The binder covered a mixed surface on a BLUF domain-containing protein from Hymenobacter: strands bearing small side chains and a tyrosine, a neighbouring helix with aromatic and aliphatic residues, and loops carrying histidines and glutamates.

Target sequence: MLGKAMFYQLIYVSVAFAPFTNPELHALAAQARAHNSQRHITGILFYGEGYFAQVLEGAQEEVESLYASIKRDTRHHHVTLVVRGTRPRREFPHWSMACRQLTYPAFAQLVKCLPETAHEVKTATGSHSLGARIAPYVEQGVRL

Starting binder, an 80-residue miniprotein: EEEEEEEKKEVEKKILKVMFEGLKDRAKRTGADLESLKKISADDFEPLEVPSDDPGSFVFKADGKTYVLSKNGLVELPAQ

Folding the sequences together gives this model.
């Protein structure tokens, strides 16, 4: 008898205390991929001229532990939860952590796509899914 | 349905407040007019996707007005 498989999804935004340099962004991306792969966390990280937005998916305990560490990180502040909830499938199952750099205008547009309710986390599909709504920014962003 | 829309709007306000805090940090670092930014309500704040010829400038709306924040300060643009 199989238990119901559920994945925890968490989205936050934040402000860097100082702009990250290109080498710092690449180092951050590499560290995130290595850490998240070991804990089976998937998702995407955006950086836009001093702002972060990140989607984290995985086991609830692992995602919440990572988020606690993220909130303690002194390189940013105003770490603000957008949503947390469960869903039957990962939105980004093939990426331990995609990382993208955006211009400020693109980041400003991206954040308008992020708001969602706990119901939307659980149920959204197709063109209304988070993945579909942010896909343009994944495509246009500079891969880190 | 209506309750879900209100929930989403509250999240949008939180995100916009984060974006506005970043503008204040930038103004503090660059010596821009932080005092004028402090007078602007984050509740009315809307970042804009408008390209700028001035690298590092930030265009936004607040309280029915359009602003550009750059290293040279905060400038209100003419009404649209």
């Amino acid at each position: 008898m199989l238990g119901k498989a559920m994945f925890y999804q968490l989205i936050y935004v934040s402000v860097a205390f100082a702009p990250f340099t290109n080498p710092e962004l690449h180092a951050l991306a590499a560290q995130a991929r290595a850490h998240n792969s070991q804990r089976h966390i998937t998702g995407i990280l955006f950086y836009g001229e001093g702002y972060f937005a990140q989607v984290l998916e995985g086991a609830q305990e692992e995602v919440e532990s990572l988020y606690a560490s993220i909130k303690r990180d002194t390189r940013h502040h105003h770490v603000t939860l957008v949503v947390r909830g469960t869903r039957p499938r990962r939105e980004f199952p093939h990426w331990s952590m995609a990382c993208r750099q955006l211009t400020y205008p693109a980041f400003a547009q991206l954040v308008k796509c992020l708001p969602e309710t706990a119901h939307e986390v659980k149920t959204a599909t197709g063109s209304h899914s988070l993945g579909a709504r942010i896909a343009p920014y994944v495509e246009q962003g500079v891969r880190l | 349905e209506e309750e879900e829309e209100e929930e989403k709007k509250e999240v949008e306000k939180k995100i916009l407040k984060v974006m506005f805090e970043g503008l204040k940090d930038r103004a503090k670092r660059t010596g821009a007019d932080l005092e004028s930014l402090k007078k602007i309500s984050a509740d009315d704040f809307e970042p804009l996707e408008v390209p700028s010829d001035d690298p590092g400038s930030f265009v936004f709306k607040a309280d029915g007005k359009t602003y550009v924040l750059s290293k040279n300060g905060l400038v209100e643009l003419p009404a649209q």

The binder's first helix made most of the starting contacts. Its charged beginning lay against target Pro115, Thr117 and Glu120, its hydrophobic middle crossed the strands, and its far end reached target His77 and Phe17. Structures and outcomes alike were computed rather than measured, with each effect drawn from a comparison of predicted interfaces. Every candidate was made from, and judged against, the best design so far, called the working design.

## Candidate 1: positions 7 and 8

Where Glu7Arg and Lys8His were made, the binder's predicted affinity fell. Both original residues had touched target Thr117, and Lys8 had also met target Pro115 and formed a salt bridge with Glu120. The variant could not be placed reliably. Histidine is shorter than lysine and mostly uncharged, so losing the bridge was one plausible cause.

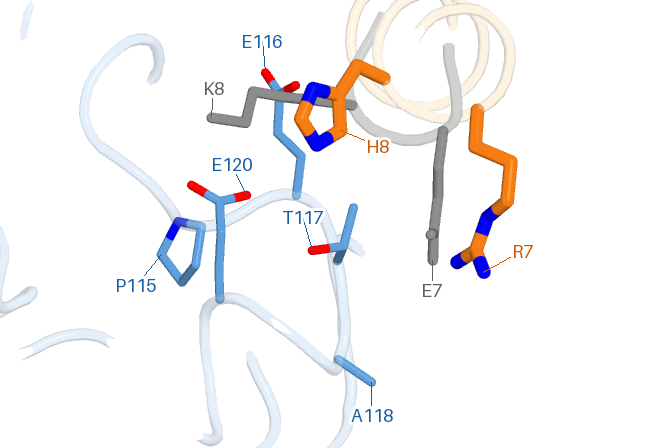
Binder substitutions Glu7Arg and Lys8His, with old side chains gray, new ones orange, and target residues including Pro115, Thr117 and Glu120 blue. Dashes in these pictures mark polar contacts in a single prediction; only those that persist from model to model count as bonds in the text.

## Candidate 2: positions 8 and 12

Lys8His with Glu12Phe made predicted binding far weaker. Binder Glu12 had rested against target Pro115, as had Lys8. No dependable arrangement emerged, so any harm from the bulky ring could not be separated from the loss of lysine's charge.

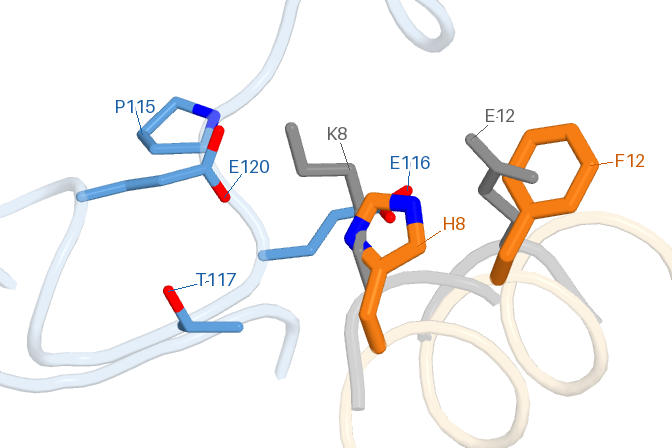
Binder Lys8His and Glu12Phe with target Pro115, Glu116, Thr117 and Glu120.

## Candidate 3: positions 8 and 18

Lys8Trp and Val18Gly left the design a weaker binder in the prediction, with its placement uncertain. Binder Val18 had covered target Val13, Ser14 and Thr80 on the strands. Glycine has no side chain to fill that space, and tryptophan cannot form lysine's salt bridge, so either could have hurt.

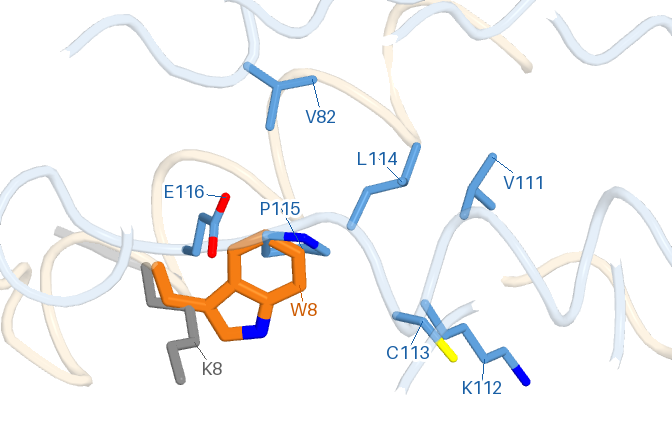
Binder Lys8Trp laid onto the earlier design's pose, with target residues including Val82, Val111 and Pro115.

## Candidate 4: positions 22 and 59

The variant carrying Gly22Leu and Val59Ile was compared with the working design, and its predicted binding was judged far worse. Binder Gly22 had grazed target Val15 and Tyr51, while binder Val59 had just reached target Tyr104. Leucine may have crowded a spot where the helix ran close to the target, though there was no trustworthy complex to confirm this.

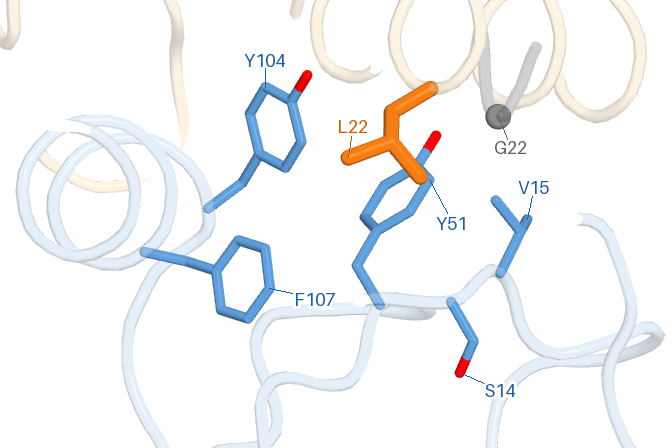
Binder Gly22Leu with target residues including Val15, Tyr51 and Phe107.

## Candidate 5: positions 49 and 58

After Glu49Gln and Phe58Ile, predicted affinity roughly held. Binder Gln49 kept the contact with target Gln109, added a hydrogen bond to it and reached Pro105. Binder Ile58 met target Tyr104 as phenylalanine had, suggesting that either hydrophobic side chain could serve in this arrangement. The extra contacts brought no clear benefit, and the pair was not kept.

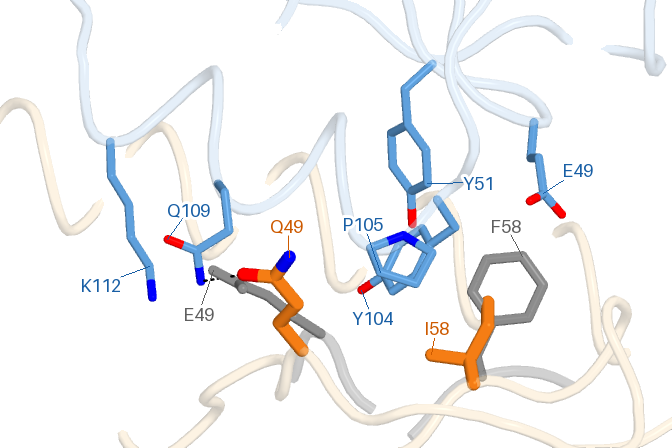
Binder Glu49Gln and Phe58Ile with target residues including Tyr104, Pro105 and Gln109.

## Candidate 6: positions 7 and 59

Where Glu7Phe and Val59Ala were introduced, modelled affinity dropped. Binder Phe7 still lay against target Thr117, but Ala59 lost valine's faint contact with target Tyr104. Elsewhere, binder Glu4 parted from target His119, and binder Met19 from target Phe107. The pair may have loosened the seating of the first helix, despite a new contact between binder Glu12 and target Glu116.

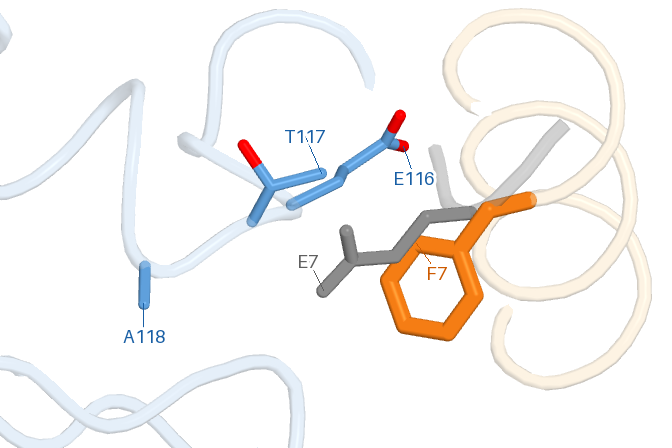
Binder Glu7Phe with target Glu116, Thr117 and Ala118.

## Candidate 7: positions 23 and 63

Leu23Tyr with Asp63Asn made predicted binding far stronger. Binder position 23 kept its backbone hydrogen bond to target Tyr51, and loop position 63 had no lasting target contact before or after. The binder as a whole shifted, however. Its Arg26 gained a hydrogen bond to target Tyr51, its Ser57 a backbone hydrogen bond to target Lys112, and its Phe58 a contact with target Ala108, while its Glu49 left target Gln109.

The benefit therefore seemed to come from a better overall fit, and neither substitution could be credited alone. Both were carried into the new working design.

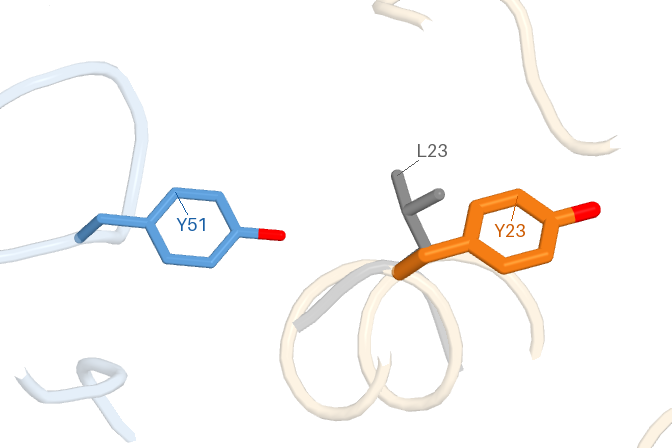
Binder Leu23Tyr with target Tyr51.

## Candidate 8: positions 8 and 26

Lys8Glu and Arg26Met left a much weaker predicted binder, with no reliable placement. Binder Lys8 had been lying against target Glu116 and Thr117, an acidic neighbourhood likely to repel glutamate. Methionine at binder position 26 could not donate arginine's hydrogen bond to target Tyr51.

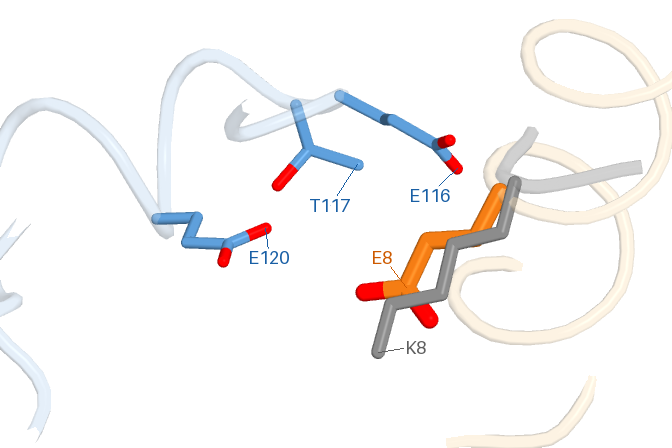
Binder Lys8Glu with target Glu116, Thr117 and Glu120.

## Candidate 9: positions 7 and 58

Set against the working design, the Glu7Gln and Phe58Glu variant was predicted to bind far worse. Binder Glu7 had touched target Thr117, and binder Phe58 had rested on target Ala108, Val111 and Lys112. The new geometry was uncertain, but pressing a carboxylate onto that largely nonpolar patch would probably be costly, even beside a lysine.

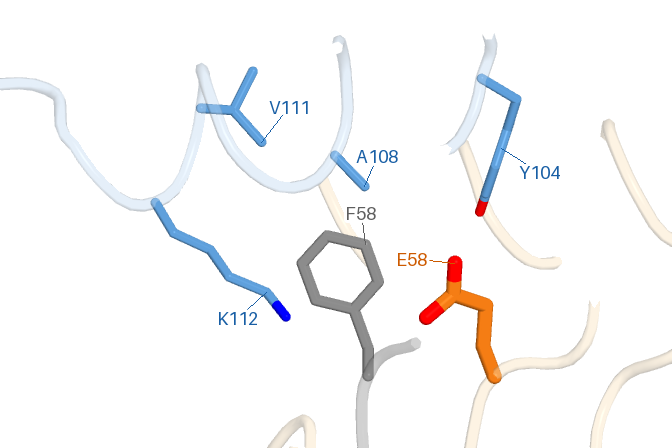
Binder Phe58Glu laid onto the earlier design's pose, with target Tyr104, Ala108, Val111 and Lys112.

## Candidate 10: positions 12 and 29

Following Glu12Ser and Arg29Lys, computed affinity stayed about level. Binder Glu12 had sat near the like charge of target Glu116, and serine replaced that pairing with a hydrogen bond. Binder Lys29, however, lost arginine's hydrogen bond to the backbone of target Phe17. A gain and a loss may have cancelled, and neither substitution was retained.

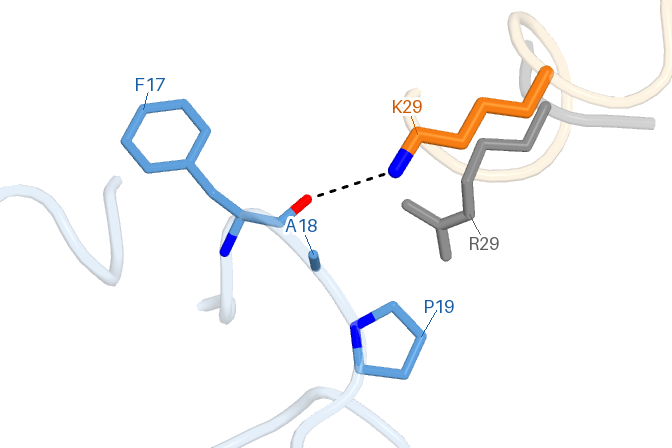
Binder Arg29Lys with target Phe17, Ala18 and Pro19.

## Candidate 11: positions 14 and 21

Where Lys14Gly and Glu21Arg were made, predicted affinity was essentially preserved. Glycine gave up most of binder Lys14's contact with target Thr80. Binder Arg21 kept glutamate's contact with target His78 and extended to Val15 and His77, perhaps compensating through its longer reach. The working design stayed unchanged.

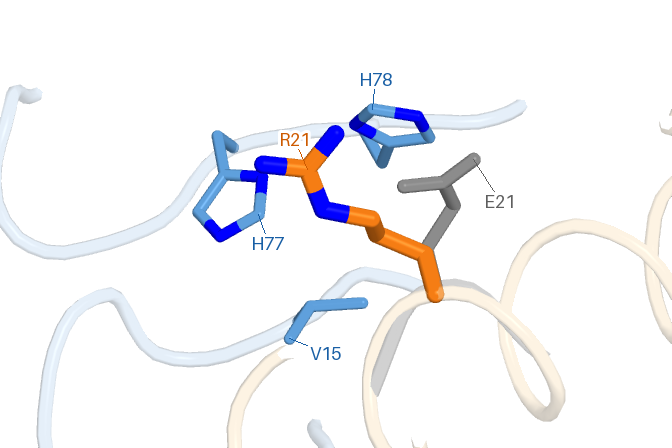
Binder Glu21Arg with target Val15, His77 and His78.

## Candidate 12: positions 7 and 23

Glu7Asp with Tyr23Leu made modelled binding far weaker and the complex uncertain. Aspartate shortened the side chain that had reached target Thr117, while leucine undid half of candidate 7. This was consistent with binder Tyr23 supporting the shifted fit, but the accompanying substitution prevented a clean test.

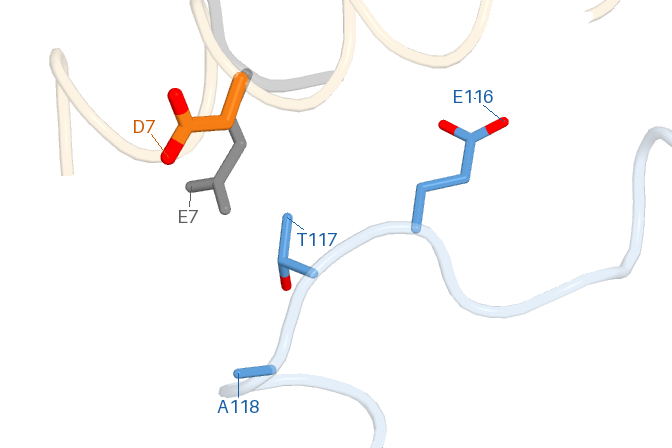
Binder Glu7Asp with target Glu116, Thr117 and Ala118.

## Candidate 13: positions 21 and 29

Glu21Met and Arg29Phe left the design a far weaker binder by prediction. Binder Met21 still touched target His78, but Phe29 lost the hydrogen bond to target Phe17 and found no stable partner. Lysine had lost that bond in candidate 10 without an overall penalty. The larger problem here may have been that binder Val18 lost its contact with target Tyr51, and binder Arg26 its hydrogen bond to the same residue.

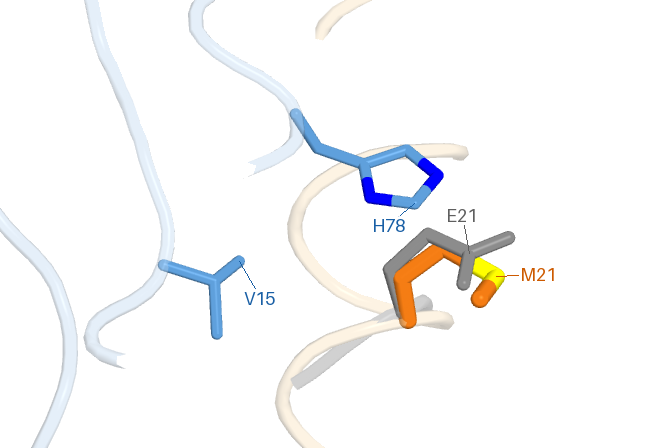
Binder Glu21Met with target Val15 and His78.

## Candidate 14: positions 8 and 19

The Lys8Asn and Met19Val variant was weighed against the working design, and its computed binding was far worse. Binder Met19 had nestled among target Tyr51, Tyr104 and Phe107, with a backbone hydrogen bond to Tyr51. Short, branched valine probably could not follow flexible methionine between those rings, and asparagine removed a positive charge near target Glu116. The predicted complex was too uncertain to distinguish these effects.

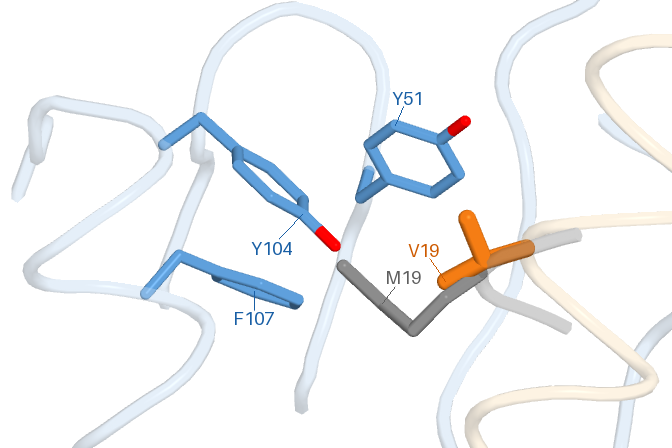
Binder Met19Val with target Tyr51, Tyr104 and Phe107.

## Candidate 15: positions 8 and 22

As a result of Lys8Met and Gly22Pro, predicted affinity decreased sharply, and the binder had no well-defined position. Methionine kept much of lysine's length but none of its charge. Proline, which lacks a backbone amide hydrogen, may have distorted the binder's helix where it passed target Val15 and Tyr51.

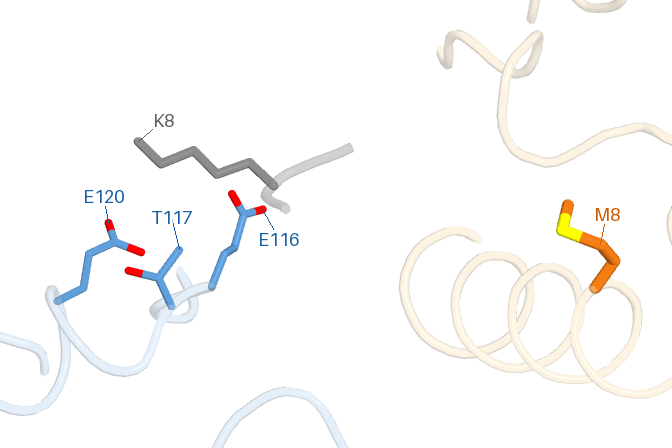
Binder Lys8Met laid onto the earlier design's pose, with target Glu116, Thr117 and Glu120.

## Candidate 16: positions 36 and 73

Where Ser36Leu and Gly73Ser were made, predicted affinity climbed. These positions, in the binder's second helix and third strand, had no persistent target contact before or after. Binder Arg26 now lay against target Tyr51 as well as hydrogen-bonding to it. Leucine favors helices and serine is less flexible than glycine, so a steadier fold was possible, but the contacts did not establish a cause. Both substitutions joined the working design.

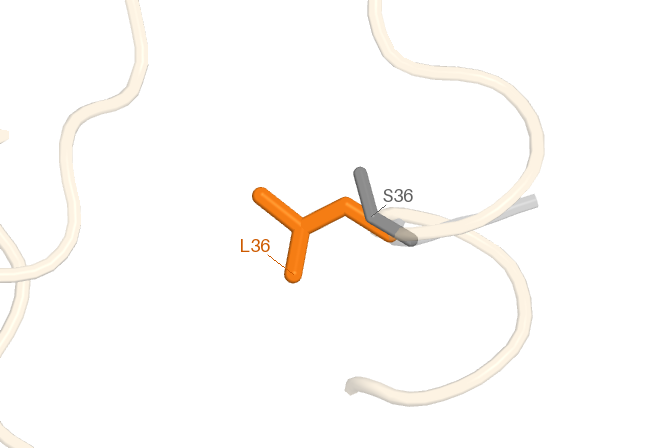
Binder Ser36Leu, with no target residue near enough to be drawn.

## Candidate 17: positions 17 and 26

Lys17His with Arg26Ile made predicted binding weaker. Binder position 17 only brushed target His78 in either form. Binder Ile26 lost both of arginine's interactions with target Tyr51, and binder Val18 also lost touch with that tyrosine. Isoleucine, short and without a side-chain hydrogen bond donor, seemed the likelier cause, although it was not tested alone.

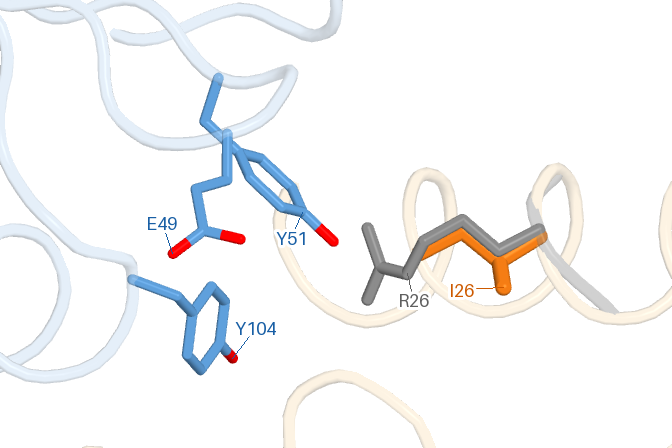
Binder Arg26Ile with target Glu49, Tyr51 and Tyr104.

## Candidate 18: positions 17 and 25

Lys17Gln and Asp25Tyr left a far weaker modelled binder that could not be positioned with confidence. Binder Lys17 had only skimmed target His78, whereas binder Asp25 had hydrogen-bonded to target His77. A large tyrosine ring may have fitted poorly against the target's loops there.

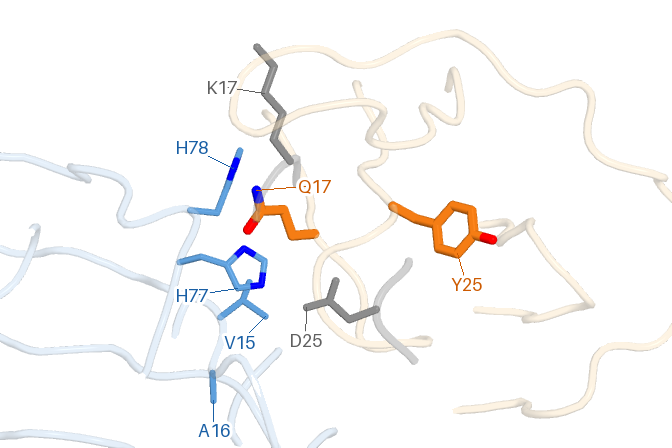
Binder Asp25Tyr and Lys17Gln laid onto the earlier design's pose, with target Val15, Ala16, His77 and His78.

## Candidate 19: positions 25 and 41

The Asp25Glu and Ser41Asn variant was judged about equivalent to the working design in predicted binding. Binder Glu25 lost the hydrogen bond to target His77, keeping only glancing contacts with it, Ala16 and Phe17. Binder position 41 stayed out of the interface, while binder Lys14 gained a hydrogen bond to the backbone of target Leu81. The His77 bond thus appeared dispensable or replaceable. Neither substitution was kept.

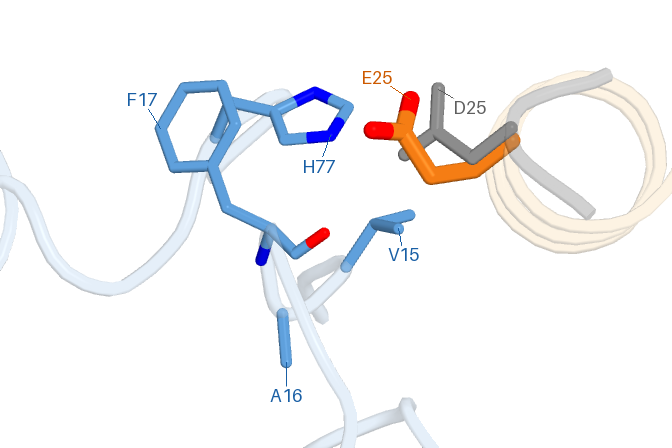
Binder Asp25Glu with target Val15, Ala16, Phe17 and His77.

## The final design and the target's preferences

The best design was candidate 16, which carried Leu23Tyr, Ser36Leu, Asp63Asn and Gly73Ser and was predicted to bind far better than the start, with a confidently modelled interface.

Final sequence: EEEEEEEKKEVEKKILKVMFEGYKDRAKRTGADLELLKKISADDFEPLEVPSDDPGSFVFKANGKTYVLSKNSLVELPAQ

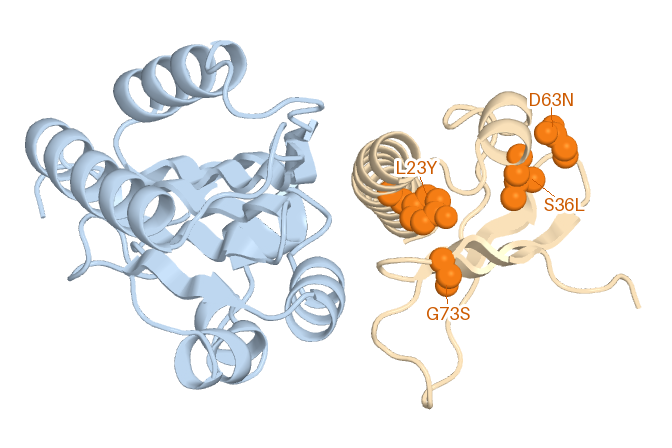
The whole final complex, with the target pale blue, the binder pale orange, and side chains that differ from the start as orange spheres.

The predictions favored a helix with a hydrophobic middle: binder Val11, Ile15 and Val18 against target Val82, Val111 and Val13, and a long, flexible Met19 among the target's aromatic rings. Target Tyr51 was the hub, engaged by binder Val18, Met19, Tyr23 and Arg26. Since substitutions always came in pairs, individual preferences remained inferences, but they pointed to glycine at binder position 22, tyrosine at 23 and a long hydrogen bond donor at 26.

Near the start of the helix, the predictions favored keeping binder Glu7 beside target Thr117 and a positive Lys8 near target Glu116 and Glu120, with which it formed a salt bridge in the final design. Every candidate that altered either position fared worse. Binder position 58 appeared to suit a hydrophobic side chain against the target's helix, while positions 12, 14, 21, 25 and 29 tolerated certain small or polar replacements.

The changes to avoid, by these predictions, were removing the charge at binder position 8, shrinking 18 or 19, putting leucine or proline at 22, placing aromatic rings at 25 or 29, making 26 nonpolar, and making 58 acidic. The favored designs kept those side chains and changed residues at the edge of the interface or outside it, alongside a closer engagement of target Tyr51.